# Shaping an antibody against a response regulatory domain

The starting design is an antibody Fv that sits across helices, strands and loops of a response regulatory domain-containing protein from Pseudomonadota.

Target: MLKAVIVDGNAVSRSMLGTVLADGSYEVVGATHTSALGYGLAIKHRPHVICIAREQVEDGNNVVEQLRAELPKTLIFLVSGTLDAQAVQSAAARGVHGFIVKPFKADTVLKTIRNTVIAFVKKQQASAAKPD

Starting design: VH: EVQLVQSGAEVKKPGSSVKVSCKASGGILFYYIFSWVRQAPGQGLEWMGVIIVAIDETNYAQKFQGRVTITADESTSTAYMELSSLRSEDTAVYYCARSIVLFDDVHYWGQGTLVTVSS VL: NFMLTQPHSVSESPGKTVTISCTRSSGSISSGELQWYQQRPGSAPTTVIYEGSRRPSGVPDRFSGSIDSSSNSASLTISGLKTEDEADYYCQSRDSSLTGWVFGGGTKLTVL

Folding the sequences together gives this model.
């Protein structure tokens, strides 16, 4: 079962996303409200997926960069009520792999994760012309 | 915990084919990588091939290229290995093994399927 | 396009420590793609080490794995050796793709 961590300052959003992921057969191994605690959970559990609310992505603690350095195979999703092109471009440049929009629709969230996995695995296979 | 349950032992004649199943319980088949490995009596482990379910990509060991087909059925959570043009040298225990696409997480092994090829 | 070479057999007394080597013939050995399997007679293999040094849940901490880049080898170390550790041990790595598996020839561990 794929392991997931959720980082969102909003308790309702954190709980709703947790239910969506659990119903999609993800194991939510931790959920917290700050980027610092989220990083700690990620190091402890080595999740396949981490979903981080935009506020925690943009809080100045560089959690995305830390995760990319220490857990290069963990997929990072930015969670936001709005998706503007500048925020998407900035987050992607930092190494965010995918984007989940509030309010959560279960089918859309799970499809976004699956499509992000496909893209990551295809990139991994393309770069493995010699390795992996 | 994840379990891999393989189909039962088979006795086959030379020139025929065998199709071994591997049913995975627990988790989402989409994220799995299935390898098939065989072991002839008294011998070591021999890799046959793999399927990456998420991208429907297969790769076969050169020795088996043209004789082996590996497939997966997400609706039944089952991987399959079919070996054609059987010879007596194909007598072995056939194992499925599973990993996950994002990490080389813990590999789980099926219990094995004995395939005996005799006339 | 590489081989993994293991000793054919090793033996040691209960309570002692044994190390099983796995040497890669070409290209650099990488912990990220290195597994160790235990196989008792008549049983399926089970994973005792993955990613060079990590233990699955339920594998005792007396099993450890390491990489030595200078000798281009991996090692499985079993301390506090028990009679139940008597088995065949295989290392396994991947070729340059996610899809090219290579097994070592296997090592028979005898405890006594």
């Amino acid at each position: 079962m794929l392991k997931a961590v959720i980082v969102d300052g909003n308790a309702v959003s954190r709980s709703m996303l947790g239910t969506v992921l659990a119903d999609g057969s993800y194991e939510v191994v931790g959920a917290t409200h700050t980027s610092a605690l989220g990083y700690g959970l990620a190091i402890k559990h080595r999740p396949h997926v981490i979903c981080i609310a935009r506020e925690q992505v943009e809080d100045g603690n560089n959690v995305v960069e830390q995760l990319r350095a220490e857990l290069p195979k963990t997929l990072i999703f930015l969670v936001s009520g709005t998706l503007d092109a500048q925020a998407v471009q900035s987050a992607a440049a930092r190494g965010v792999h995918g984007f989940i929009v509030k309010p959560f629709k279960a089918d859309t969230v799970l499809k976004t994760i699956r499509n992000t996995v496909i893209a990551f695995v295809k990139k991994q296979q393309a770069s493995a012309a010699k390795p992996d | 915990e994840v379990q891999l349950v393989q189909s039962g032992a088979e006795v086959k004649k030379p020139g025929s084919s065998v199709k071994v199943s591997c049913k995975a319980s627990g988790g989402i088949l989409f994220y799995y990588i299935f390898s098939w490995v065989r072991q002839a009596p008294g011998q070591g482990l021999e890799w046959m091939g793999v399927i990456i379910v998420a991208i429907d990509e297969t790769n076969y060991a050169q020795k088996f290229q043209g004789r082996v087909t590996i497939t997966a059925d997400e609706s039944t959570s089952t991987a399959y290995m079919e070996l054609s043009s059987l010879r007596s040298e194909d007598t072995a225990v056939y194992y499925c093994a599973r990993s996950i696409v994002l990490f080389d997480d813990v590999h789980y092994w099926g219990q094995g399927t004995l395939v005996t090829v005799s006339s | 396009n590489f081989m993994l070479t293991q000793p054919h057999s090793v033996s040691e007394s209960p309570g002692k420590t044994v190390t099983i080597s796995c040497t890669r013939s070409s290209g650099s050995i990488s912990s990220g793609e290195l597994q160790w399997y235990q196989q008792r007679p008549g049983s399926a293999p089970t994973t005792v080490i993955y990613e060079g040094s990590r233990r699955p849940s339920g594998v005792p901490d007396r099993f450890s794995g390491s990489i030595d880049s200078s000798s281009n080898s991996a090692s499985l170390t079993i301390s506090g050796l028990k009679t139940e550790d008597e088995a065949d041990y295989y290392c396994q790595s991947r070729d340059s793709s996610l899809t090219g598996w290579v097994f070592g020839g296997g090592t028979k561990l005898t405890v006594l």

Binder residues carry H: (heavy chain) or L: (light chain), target residues have no prefix, and numbering is sequential along each chain. CDR-H1 lies against Leu2, Tyr26 and Arg114, CDR-H2 follows the helix from Ile118 to Gln125, and CDR-H3 reaches His48, Leu75 and Phe120. Light-chain glutamates pair with Arg46 and Lys73. All structures and outcomes are model predictions, so experiments might show otherwise.

## Round 1

What does H:Tyr31His + H:Leu102Trp do in CDR-H1 and CDR-H3?

Result: Predicted binding is essentially unchanged, so the start remains the working design. Tryptophan adds contacts with Leu2, Val117 and the Lys73 backbone, while histidine gives up packing against Tyr26 and Val117. Gain and loss may cancel.

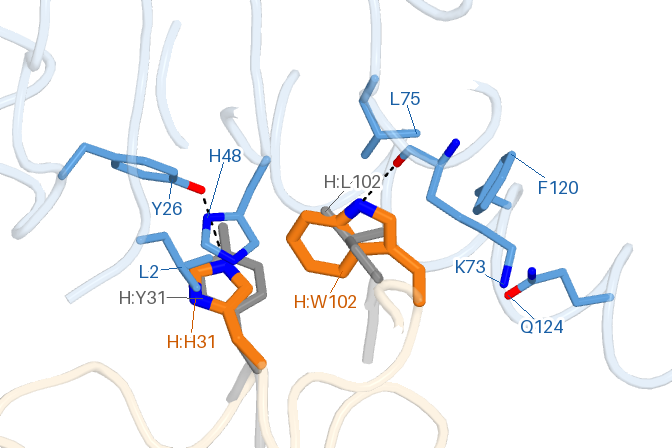
H:Tyr31His + H:Leu102Trp near Tyr26, His48 and Phe120, with old side chains gray, new ones orange and target residues blue. In every panel, a dashed line is a polar contact in that particular model; the discussion ignores those that don't recur across predictions.

## Round 2

How does H:Leu102Trp fare alone?

Result: The modelled interface improves, and the change is kept. Like leucine, tryptophan touches His48, Leu75 and Phe120. Its larger ring also reaches Leu2 and Val117 and hydrogen-bonds to the Lys73 backbone, which probably explains the gain.

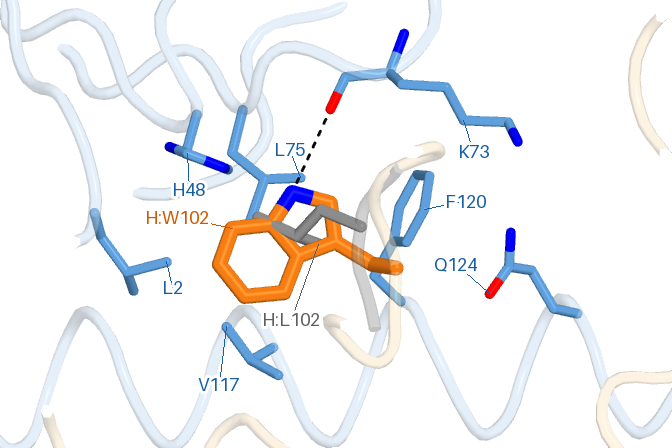
H:Leu102Trp among His48, Lys73, Leu75 and Phe120.

## Round 3

What follows from H:Ile100Pro + H:Trp102Leu in CDR-H3?

Result: Predicted binding is reduced. Leucine surrenders tryptophan's extra contacts, and proline loses isoleucine's hold on Leu2. Undoing the previous gain could suffice, so proline's share is uncertain.

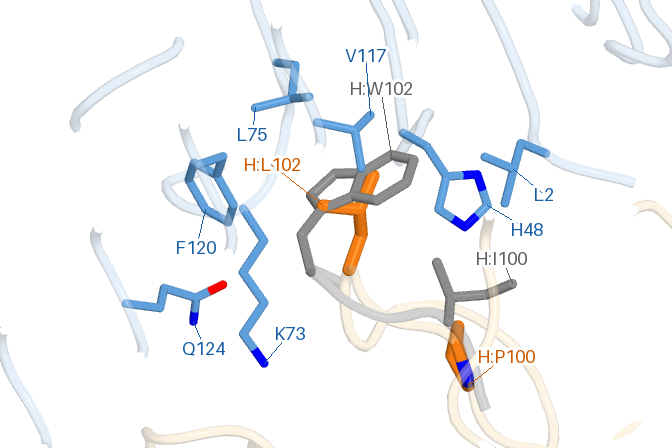
H:Ile100Pro + H:Trp102Leu beside Leu2, His48 and Leu75.

## Round 4

How does H:Ile28Leu + H:Phe103Gly, in CDR-H1 and CDR-H3, compare?

Result: This variant is predicted to bind more tightly and becomes the working design. Packing against Ser25, Pro47, His48 and Lys73 fades, and H:Trp102 loses its bond to Lys73. However, H:Asp104 gains a salt bridge with Arg46, and H:Ile100 meets His48. Glycine may let the loop resettle, though neither change is tested alone.

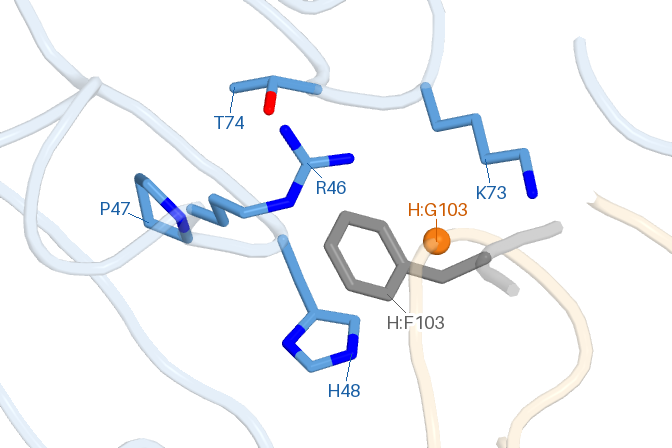
H:Phe103Gly beside Arg46, Pro47, His48 and Lys73.

## Round 5

What does H:Tyr31His do by itself?

Result: The modelled interface deteriorates sharply. Histidine keeps the Leu2 contact and the hydrogen bond to Tyr26 but no longer packs against Tyr26 or Arg114. The bond apparently cannot stand in for tyrosine's larger ring.

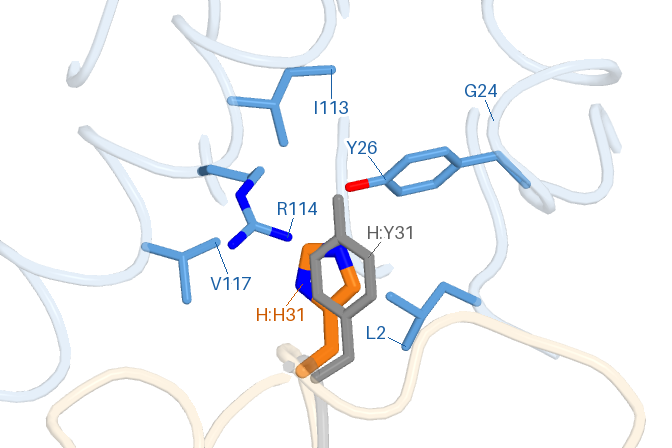
H:Tyr31His near Leu2, Tyr26 and Arg114.

## Round 6

What happens with H:Trp102Leu now that its neighbor is glycine?

Result: Predicted binding is about the same, and tryptophan stays. Leucine retains His48, Leu75 and Phe120 but loses Leu2, Val117 and a hydrogen bond to the His48 backbone. H:Tyr31 picks up Val117. Tryptophan's advantage seems to depend on the surrounding residues.

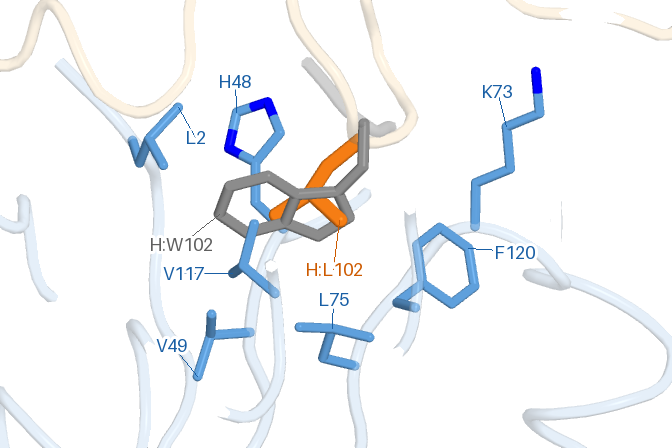
H:Trp102Leu among His48, Leu75 and Phe120.

## Round 7

What is the effect of H:Ile100Val + L:Arg54Ser, in CDR-H3 and CDR-L2?

Result: Predicted binding is effectively unchanged, and neither change is kept. The shorter valine only grazes Leu2 and His48. Serine removes a positive charge near Arg46, but also the packing against it. Reduced repulsion may offset the lost contacts.

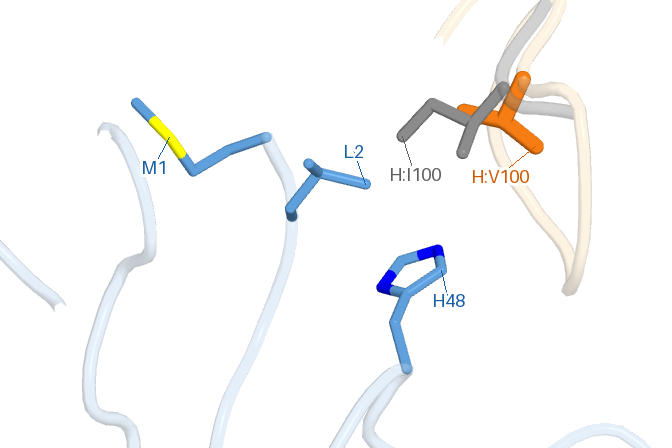
H:Ile100Val near Met1, Leu2 and His48.

## Round 8

How does H:Glu57His in CDR-H2 fare?

Result: It is computed to be strongly unfavorable. Glutamate hydrogen-bonds to Gln125, which histidine hardly reaches. A flexible carboxylate probably meets this amide more easily than a ring can.

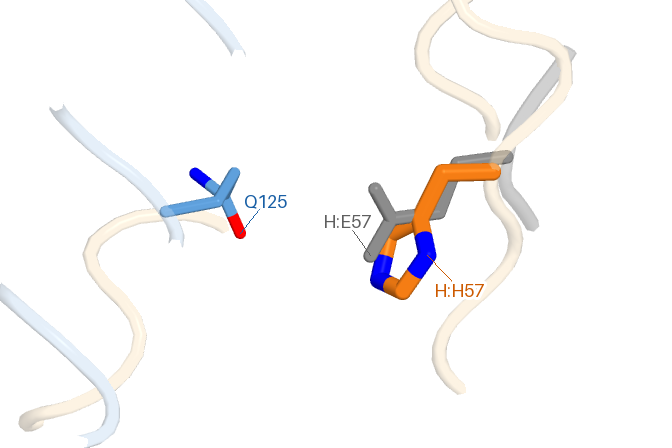
H:Glu57His beside Gln125.

## Round 9

What does H:Ile100Leu + H:Asp104Lys do in CDR-H3?

Result: Predicted binding is greatly reduced. Leucine preserves contact with Leu2 and His48, but lysine forfeits salt bridges with Arg46 and Lys73 and a backbone hydrogen bond to His48. A positive charge beside two basic residues is the likelier cause, though it is not isolated.

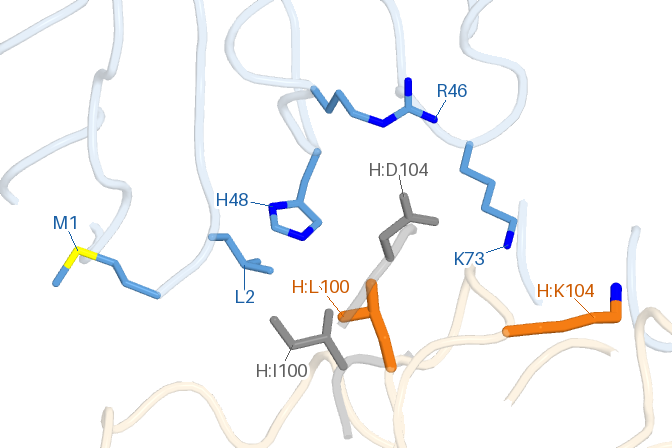
H:Ile100Leu + H:Asp104Lys near Leu2, Arg46, His48 and Lys73.

## Round 10

What comes of H:Ala54Phe in CDR-H2?

Result: The modelled interface deteriorates markedly. Alanine only brushes Ile118, whereas phenylalanine lies against Val117, Ile118 and Val121. Yet H:Phe30, H:Ile52 and H:Ile55 each lose contact along that helix, suggesting that the ring crowds its neighbors.

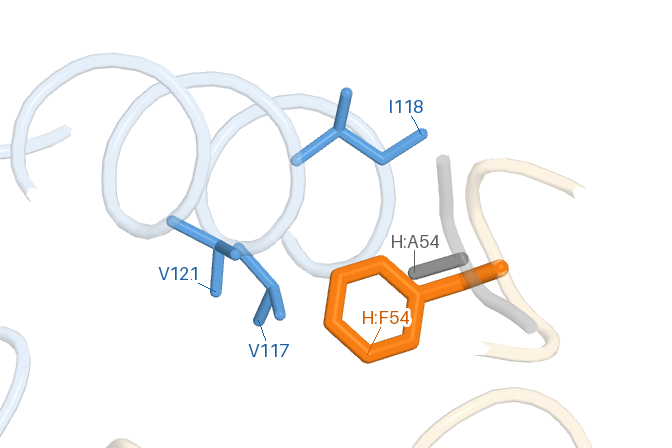
H:Ala54Phe beside Val117, Ile118 and Val121.

## Round 11

How does H:Phe30Ile in CDR-H1 compare?

Result: The variant is predicted to bind much more weakly. Phenylalanine spans Arg114, Val117 and Ile118, while isoleucine holds only Arg114. Covering this nonpolar stretch of helix appears to need the ring's reach.

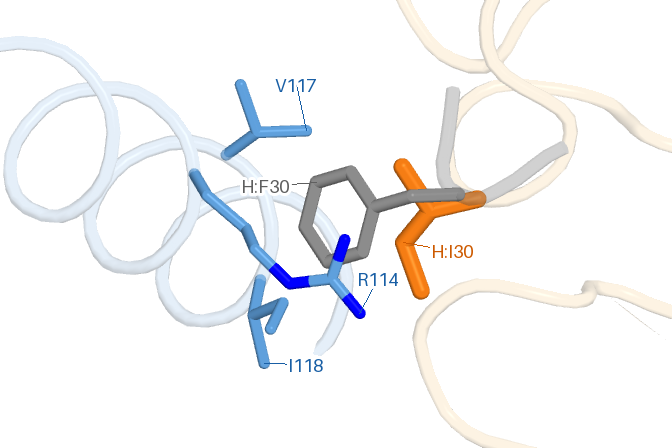
H:Phe30Ile beside Arg114, Val117 and Ile118.

## Round 12

What happens with L:Ser97Ile in CDR-L3?

Result: The change is computed to be unfavorable. Serine skims Ala128, whereas isoleucine settles against Val121. Meanwhile, H:Ile52 loses Gln125 and L:Leu98 loses Gln124, so the new hydrophobic contact may cost more than it returns.

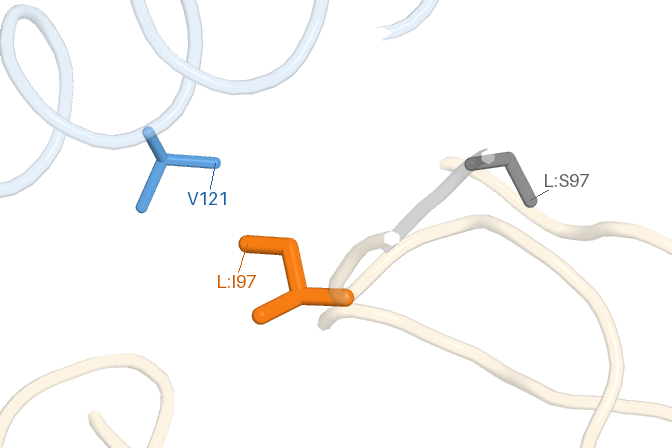
L:Ser97Ile near Val121, with the old binder laid onto the new pose.

## Round 13

What does H:Tyr31Val do?

Result: Predicted binding is sharply reduced. Valine keeps Leu2 but loses Arg114 and both the packing and the hydrogen bond with Tyr26. Together with histidine's outcome, this suggests a preference for a large aromatic with a polar tip.

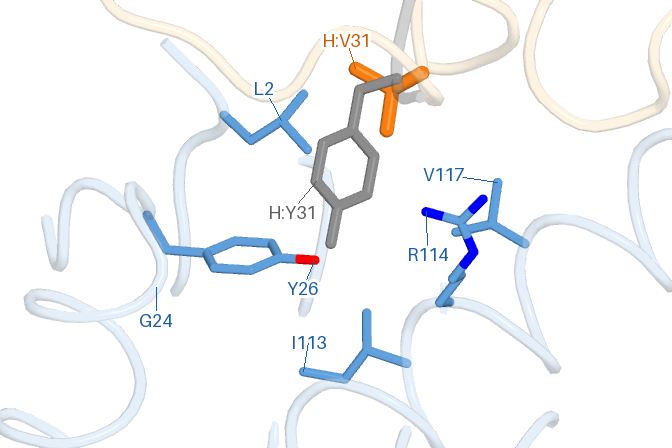
H:Tyr31Val near Leu2, Tyr26 and Arg114.

## Round 14

How does H:Glu57Asn fare?

Result: The variant is predicted to bind more weakly. Asparagine loses the hydrogen bond to Gln125, probably because it is shorter, and L:Leu98 stops packing against Gln124 and Gln125. As with histidine, polarity alone seems insufficient.

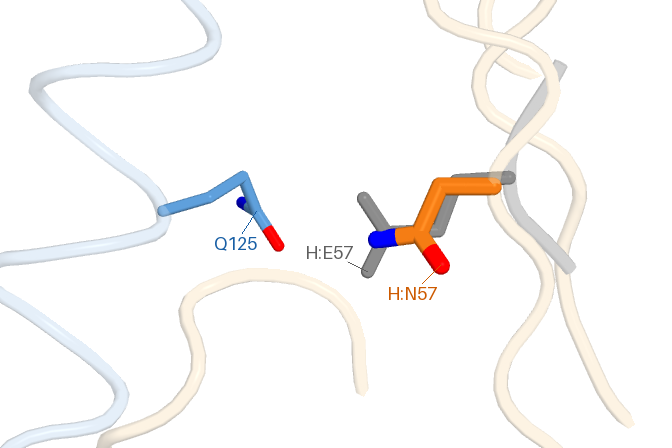
H:Glu57Asn beside Gln125.

## Round 15

What follows from H:Val101Phe in CDR-H3?

Result: The modelled interface deteriorates substantially. Either side chain contacts Val121, so the ring gains no partner. H:Ile100 loses Leu2 and H:Trp102 loses its bond to the His48 backbone, as though the added bulk shifts the loop.

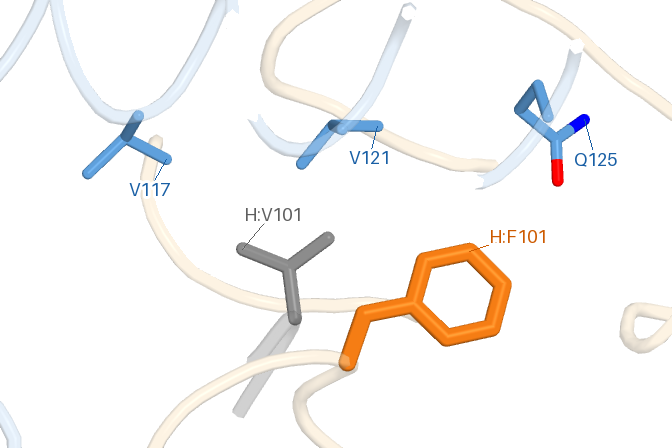
H:Val101Phe near Val117, Val121 and Gln125.

## Round 16

What is the effect of H:Asp104Gln?

Result: Predicted binding is reduced. Neutral glutamine keeps the backbone hydrogen bond to His48 but cannot form salt bridges with Arg46 and Lys73. Alongside the lysine variant, this points to the value of a negative charge.

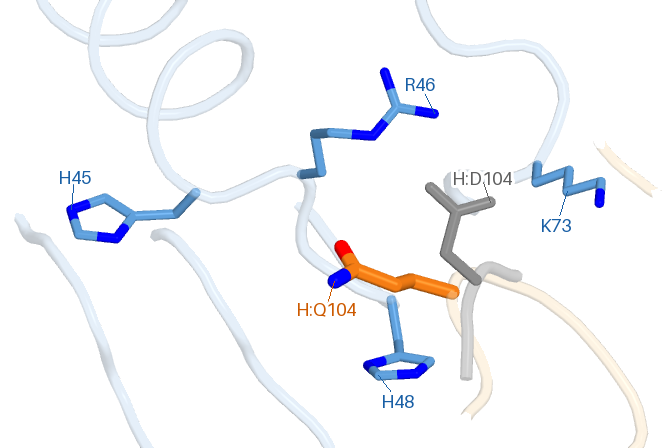
H:Asp104Gln among Arg46, His48 and Lys73.

## Round 17

How does H:Trp102Ile compare?

Result: Predicted binding is improved, and the change is kept. Isoleucine holds His48, Leu75 and Phe120 while giving up Leu2, Val117 and the bond to the His48 backbone. H:Leu28 now reaches Met1 and Leu2, and H:Tyr31 trades packing against Tyr26 and Arg114 for Val117. Leucine at H:102 touches the same residues without a gain, so these direct contacts do not explain the difference.

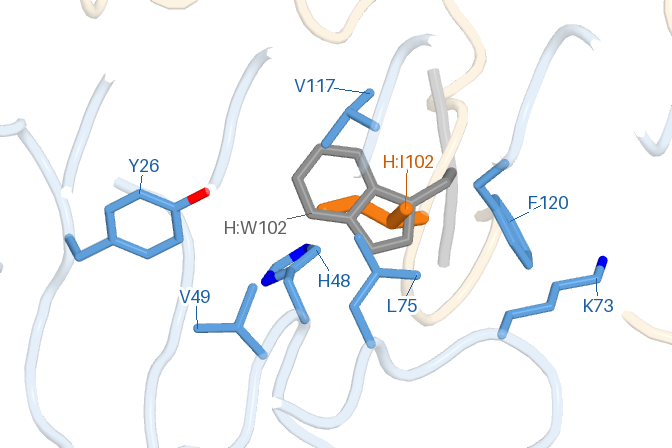
H:Trp102Ile among His48, Leu75 and Phe120.

## What this target wants

The best design of the series carries H:Ile28Leu + H:Leu102Ile + H:Phe103Gly. It is predicted to bind much more tightly than the start, and its interface is modelled with confidence.

Final design: VH: EVQLVQSGAEVKKPGSSVKVSCKASGGLLFYYIFSWVRQAPGQGLEWMGVIIVAIDETNYAQKFQGRVTITADESTSTAYMELSSLRSEDTAVYYCARSIVIGDDVHYWGQGTLVTVSS VL: NFMLTQPHSVSESPGKTVTISCTRSSGSISSGELQWYQQRPGSAPTTVIYEGSRRPSGVPDRFSGSIDSSSNSASLTISGLKTEDEADYYCQSRDSSLTGWVFGGGTKLTVL

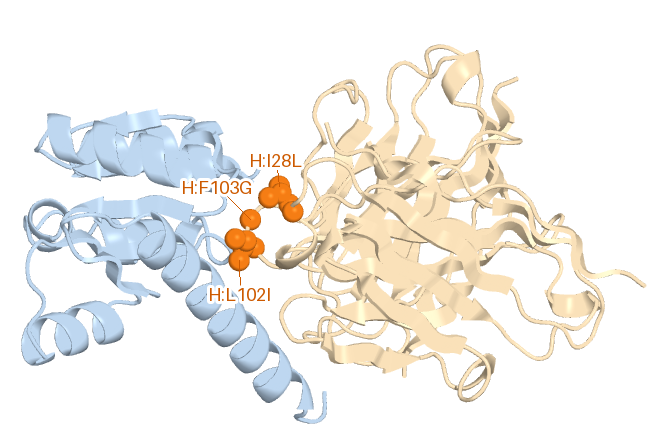
The final complex, with the target pale blue, the binder pale orange and side chains that differ from the start as orange spheres.

The predictions favor aromatics in CDR-H1, with H:Phe30 across Arg114, Val117 and Ile118, and H:Tyr31 against Leu2 while hydrogen-bonding to Tyr26. They favor a hydrophobic side chain at H:102 against His48, Leu75 and Phe120, with isoleucine the best tried alongside H:Leu28 and H:Gly103. They also favor two acids: H:Glu57 for Gln125, and H:Asp104 for the basic patch around Arg46.

The predictions discourage shrinking the CDR-H1 rings, replacing those acids, or adding bulk at H:Ala54, H:Val101 or L:Ser97. Around Val121, compact side chains appear to work better because they leave their neighbors' contacts intact.